Minibinder edits against RlpA

The target was the probable endolytic peptidoglycan transglycosylase RlpA from a Saprospiraceae bacterium.

Target sequence: MAIRKTYWIFCIVALTTCALAIESTHYGLASYYADSFQGKKTASGVPYDSAALTAAHREFPFGTKVRVTNTVNEKEVLVTINDRGPFNKKRIIDLSKKAAKELAMINEGVVKVQVEVLAD

Starting minibinder: QRPVYDVPPEELARSALRHLIQEREFQGKGPASEAELVRAYVAFLRENGIPPENIPEYIPVFARVLQ

Structure prediction before any mutation:
Amino acid sequence: MAIRKTYWIFCIVALTTCALAIESTHYGLASYYADSFQGKKTASGVPYDSAALTAAHREFPFGTKVRVTNTVNEKEVLVTINDRGPFNKKRIIDLSKKAAKELAMINEGVVKVQVEVLAD
Amino acid sequence: QRPVYDVPPEELARSALRHLIQEREFQGKGPASEAELVRAYVAFLRENGIPPENIPEYIPVFARVLQ
């Protein structure tokens, strides 16, 4: 009886984790910061650094780590959210220049991505 | 939490300025004047559901961010 309840709790945690991963998986367009923003304060107050692996998102808490995948070439990058935006309904994330380089998206400018929130 | 317009005014101003400049550069336009950016910010606030009567409170904060 106690072992069955333990299994249910474990299954609930496992299902919740899977559901959080599914709800935390987002598709949309990504772009990247213009060079003119180098050193300007982000919404978090941290200066934008084009050489850091960071990104902007409308709602993810600052410090959230996400995996961004370019859906065309399947390249991935891990970034930390430290800014707000983009405020375009089709774009879901703006990447630092370094992150955009890792996705091989500089010449294209805007690419389709998958964004997956990384839990502990 | 509500849409973007529920963020603190300085956070909104900084991120909106980035958005407005990036959209302009994406369109191939040159640098915007401060007046152009203020007008674009007002339009941005209206498009994102900020009531017109509340907009004046956002402008001094945006002007500071432009500095």
């Amino acid at each position: 009886m106690a072992i069955r309840k333990t299994y249910w709790i474990f299954c609930i945690v496992a299902l919740t984790t899977c559901a959080l991963a599914i709800e935390s998986t987002h598709y949309g367009l990504a772009s990247y910061y213009a060079d003119s923003f180098q050193g300007k304060k982000t919404a978090s107050g941290v200066p934008y650094d084009s050489a850091a692996l960071t990104a902007a998102h409308r709602e993810f808490p600052f410090g959230t780590k996400v995996r961004v995948t370019n859906t065309v070439n399947e390249k991935e990058v891990l970034v930390t959210i430290n800014d707000r935006g983009p405020f375009n309904k089709k774009r879901i994330i703006d990447l630092s220049k370094k992150a955009a380089k890792e996705l091989a998206m500089i010449n294209e400018g805007v690419v389709k991505v998958q964004v997956e929130v990384l839990a502990d | 939490q509500r849409p973007v317009y529920d963020v603190p005014p300085e956070e909104l101003a900084r991120s909106a300025l980035r958005h407005l400049i990036q959209e302009r550069e994406f369109q191939g336009k040159g640098p915007a004047s401060e007046a152009e950016l203020v007008r674009a910010y007002v339009a941005f606030l209206r498009e994102n559901g900020i009531p017109p009567e509340n907009i004046p409170e956002y402008i001094p904060v945006f002007a500071r961010v432009l500095q």

All structures and binding effects described here were predicted by computation, and none was measured.

1. The first mutant, P3A/R18K, changed the binder's opening loop and first helix. The starting design had no reliable placement on the target, so neither old residue had known partners. The mutant scored below the start. It could not be placed either, leaving the drop unexplained.

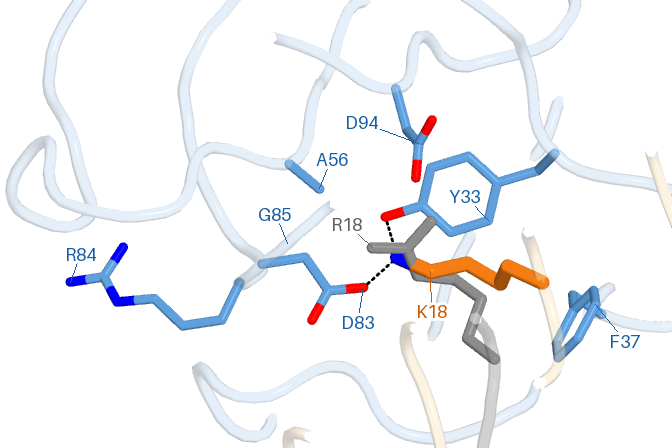
R18K near target Y33, F37, D83 and D94, with the old side chain gray, the new one orange and target residues blue. The close-ups each come from a single predicted structure, whose polar contacts are dashed; the discussion ignores those that don't recur across predictions.

2. R14N/R18L removed two positive charges from the first helix, at positions with no established contacts. The predicted effect was negative. Docking remained uncertain, and neither edit could be blamed individually.

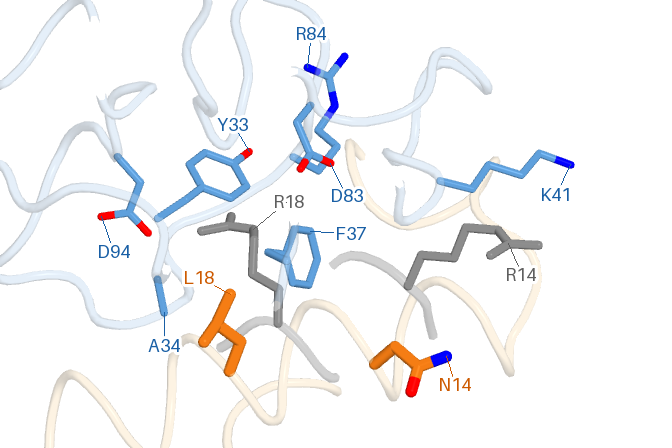
R14N and R18L with target Y33, F37, K41, D83 and D94.

3. P3S/F44M replaced a loop proline and a second-helix aromatic, neither with known target partners. The mutant ranked about level with the start and still lacked a dependable binding position.

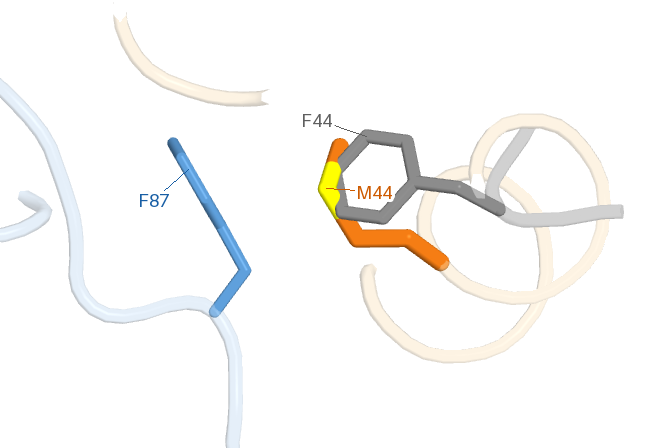
F44M beside target F87.

4. A16F put a large ring in place of a first-helix alanine whose contacts were unknown. The ranking was essentially unchanged, and no trustworthy interface emerged.

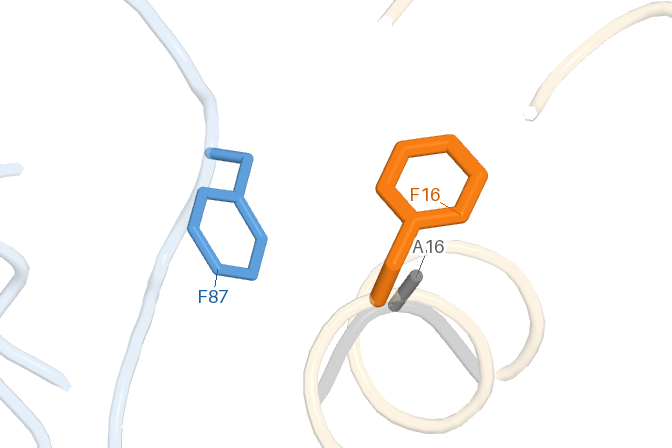
A16F beside target F87.

5. S15A/H19Y altered two residues a turn apart on the first helix, again without known partners. By the model, this mutant was more likely to bind, and it became the current lead. It now had a credible placement: A15 sat against target R84 and F87, while Y19 lay along target P86, F87 and N88 and hydrogen-bonded to the F87 backbone. A small nonpolar side chain beside a larger aromatic probably suited this loop, though the edits were not tested separately.

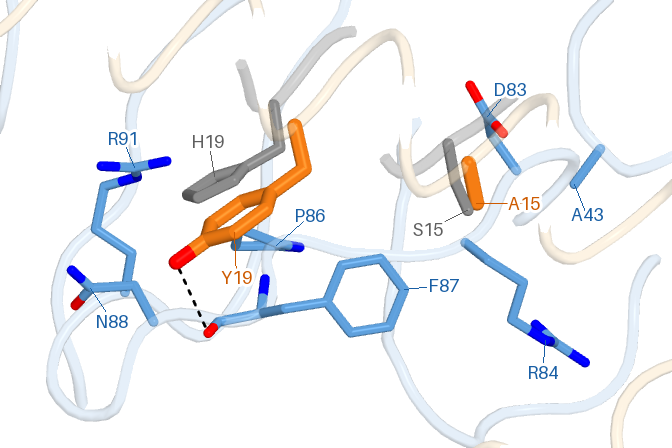
S15A and H19Y with target R84, P86, F87 and N88.

6. R2S shortened an opening-loop arginine that rested against target E59. The mutant scored about the same as the current lead and was not kept. S2 had no lasting target contact, suggesting that the E59 contact contributed little in this design.

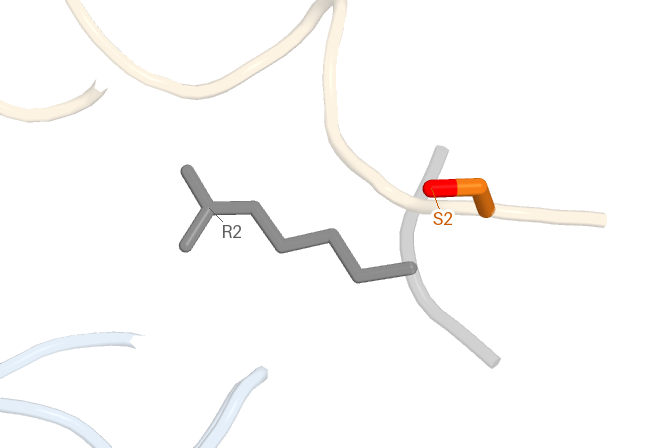
R2S, with the old binder overlaid on the new pose and no target residue near enough to draw.

7. Y19K/F26L removed two aromatics from the first helix. Y19 had covered target P86, F87 and N88, and F26 had leaned on target R91. The mutant ranked lower. K19 only grazed F87, L26 held no contact, and binder E23 lost its salt bridge to R91. Binder L12 reached F87, but apparently could not make up for the lost ring packing and polar bonds.

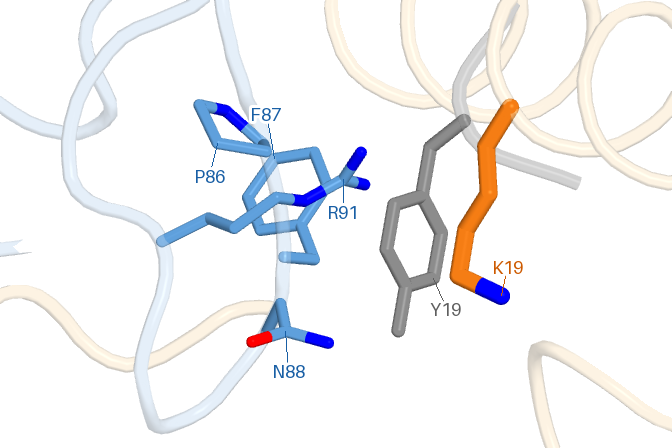
Y19K with target P86, F87, N88 and R91.

8. E11D/F44H shortened a first-helix glutamate lying against target A43 and F62, and put a polar ring where binder F44 met target F87. It scored far below the current lead. The model could no longer place the binder reliably. Shorter reach at 11, greater polarity at 44, or both may have been responsible.

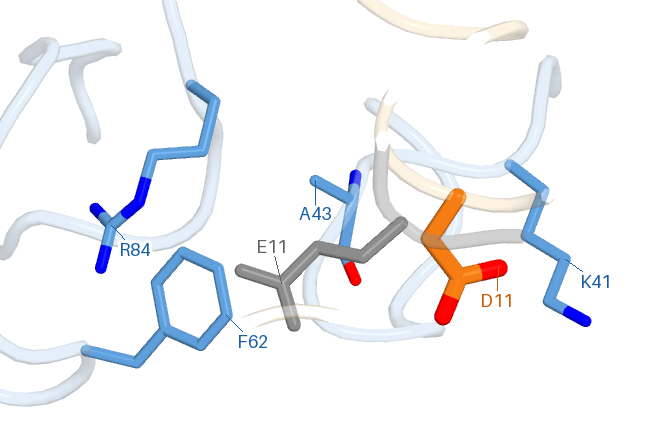
E11D with target K41, A43, F62 and R84.

9. R2K kept the positive charge of the loop residue touching target E59. The predicted effect was neutral, and the current lead stayed. Like serine, lysine made no persistent contact, again suggesting that this design depended little on position 2.

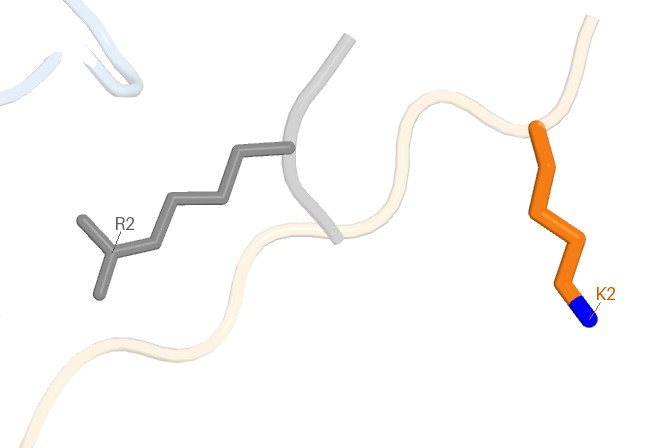
R2K, with the old binder overlaid on the new pose and no target residue within drawing range.

10. E11A/F44Y trimmed the side chain that met target A43 and F62 and added a hydroxyl to the ring touching target F87. The model judged the mutant less likely to bind, and its placement became uncertain. As in mutant 8, position 11 was shorter and position 44 more polar, so the two possible causes remained entangled.

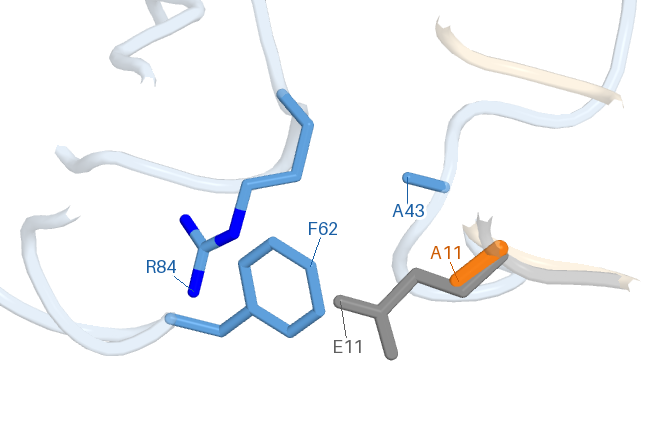
E11A, overlaid on the earlier design's pose, with target A43, F62 and R84.

11. V7I added one carbon to an opening-loop valine that had no regular contact with the target. The mutant scored far above the current lead and replaced it. I7 reached target R84 and F87, and binder L12 also settled against F87. The longer hydrophobic side chain likely filled a gap beside that ring. With only one edit, the gain could be credited to V7I.

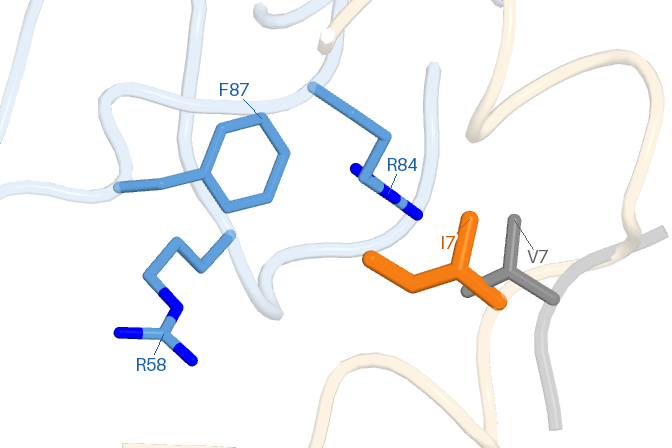
V7I with target R58, R84 and F87.

12. A15Y/E25W introduced two large aromatics into the first helix. A15 had nestled against target R84 and F87, while E25 only brushed target A34 and S36. The predicted effect was strongly negative, and no reliable docking remained. Tyrosine may have overcrowded the space that alanine occupied, although W25 could also have contributed.

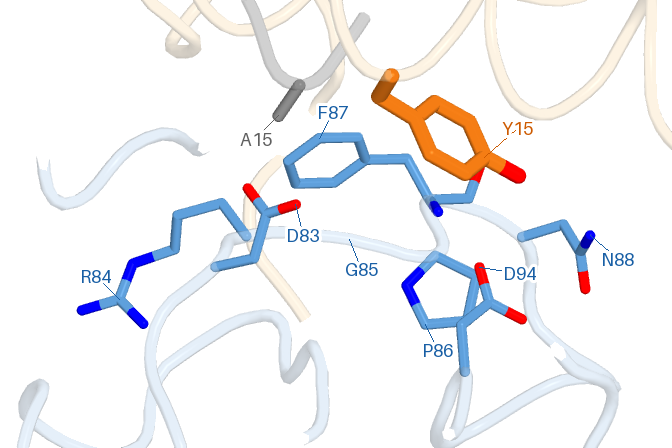
A15Y with target R84, P86, F87 and N88.

13. R18Q/F26W changed two first-helix residues. R18 had lain against target Y33, F37 and D94, formed salt bridges with D83 and D94, and hydrogen-bonded to the R84 backbone. F26 had only skimmed target S31 and R91. The mutant ranked higher and became the current lead. Q18 kept the Y33 and F37 contacts without the salt bridges, and W26 reached target V110. Binder L17 also met F37, and binder Q22 hydrogen-bonded to target R91 and the Y32 backbone. These gains plausibly outweighed the lost charge pairs. Neither edit was tested alone, and earlier mutants carrying K18 or L18 had scored below the start, so removing this arginine was not a general recipe.

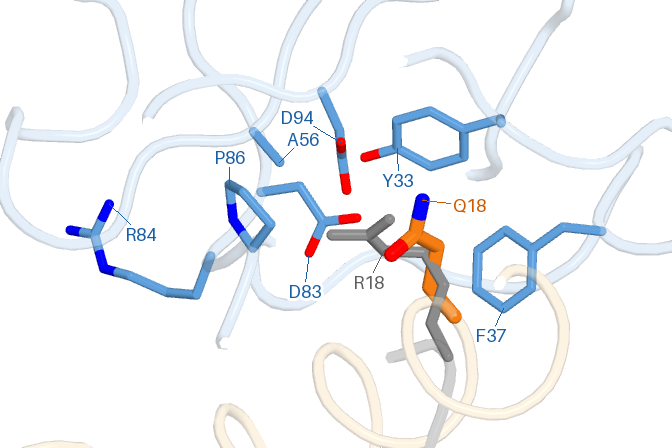
R18Q with target Y33, F37, D83, R84 and D94.

14. R2S/P52E changed the opening loop and the third helix. In the current lead, R2 lay against target E59 and hydrogen-bonded through its own backbone to target R58 and E59, though it was also near the like-charged target R84. P52 had no stable target contact. The mutant scored below the current lead. S2 only grazed R58, E52 made no contact, and binder Q1 lost its hold on R58 and E59. A loosened N-terminus was the likely cause.

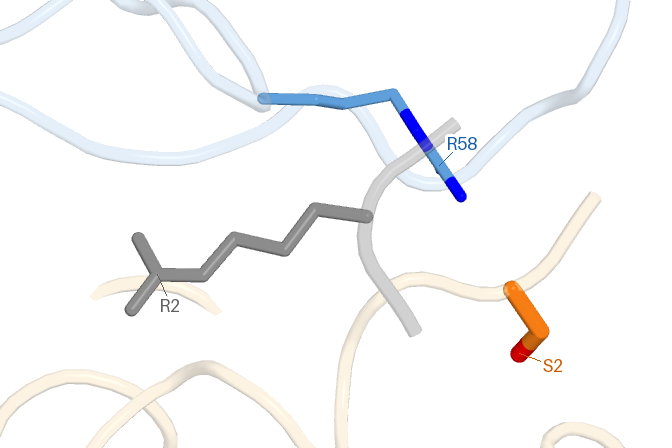
R2S beside target R58, with the old binder overlaid on the new pose.

15. R2S alone replaced the arginine bonded to target R58 and E59. By the model, the mutant was less likely to bind. S2 kept no contact and binder Q1 lost its hydrogen bonds to both residues, although binder I7 gained contact with target R84. The same edit had been neutral in mutant 6, when R2 merely touched E59. Arginine probably mattered once it helped position a hydrogen-bonded N-terminus.

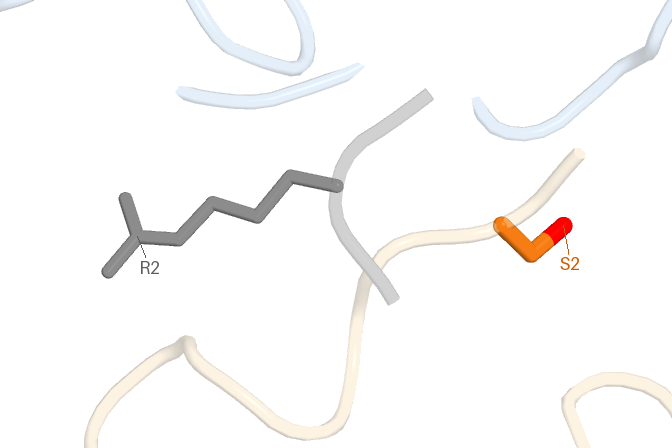
R2S, with the old binder overlaid on the new pose and no target residue close enough to show.

16. R2S/A13G paired that edit at the target R58 and E59 contact with glycine at a first-helix position that had no regular target partner. The mutant ranked lower. Neither new residue held a contact, and binder Q1 lost its backbone bond to E59, while binder I7 again met target R84. R2S could account for the drop, so any cost of helix-loosening glycine was unresolved.

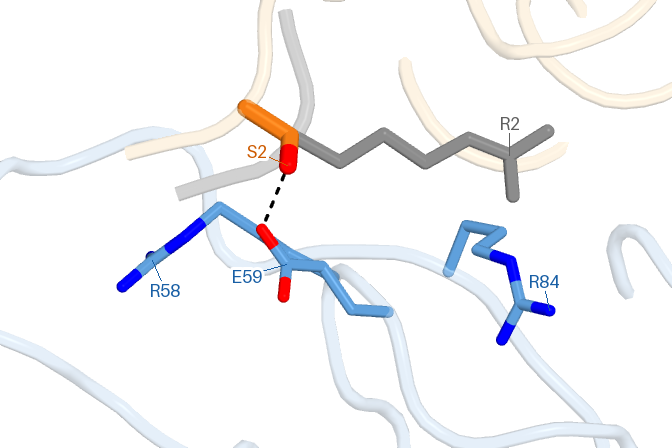
R2S with target R58, E59 and R84.

The best design was mutant 13, carrying V7I/S15A/R18Q/H19Y/F26W. It ranked far higher than the start and had a confidently predicted interface.

Final sequence: QRPVYDIPPEELARAALQYLIQEREWQGKGPASEAELVRAYVAFLRENGIPPENIPEYIPVFARVLQ

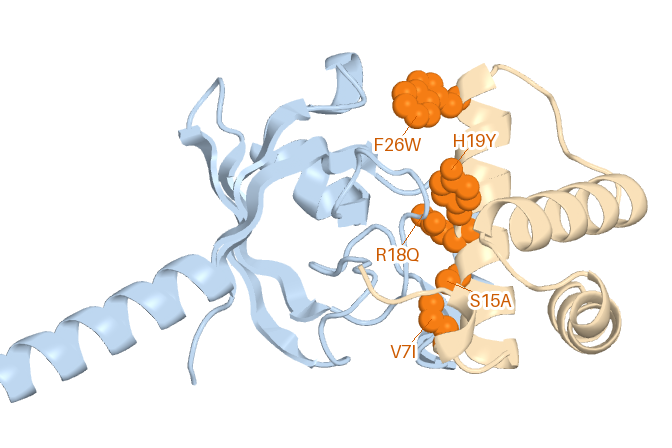
The final complex, with the target pale blue, the binder pale orange and side chains that differ from the start as orange spheres.

The predictions favored a hydrophobic cluster around target F87, built from binder V4, I7, L12, A15, Y19 and F44. Isoleucine at 7 had the clearest support, while a small residue at 15 and an aromatic at 19 were supported by paired edits. Along the first helix, binder E11 met target A43 and F62, L17 met F37, Q18 met Y33 and F37, and the large ring of W26 reached V110.

The favored polar contacts came from binder Q22, hydrogen-bonded to target S31, R91, D94 and the Y32 backbone, and binder E23, salt-bridged to R91. Binder Q1 and R2 fastened the N-terminus to target R58 and E59.

The predictions argued against serine at 2 once that anchor had formed. They also disfavored bulky rings at 15 and 25, loss of the aromatics at 19 and 26, and a shorter residue at 11 with a more polar ring at 44, though each of those warnings applied to a pair of edits.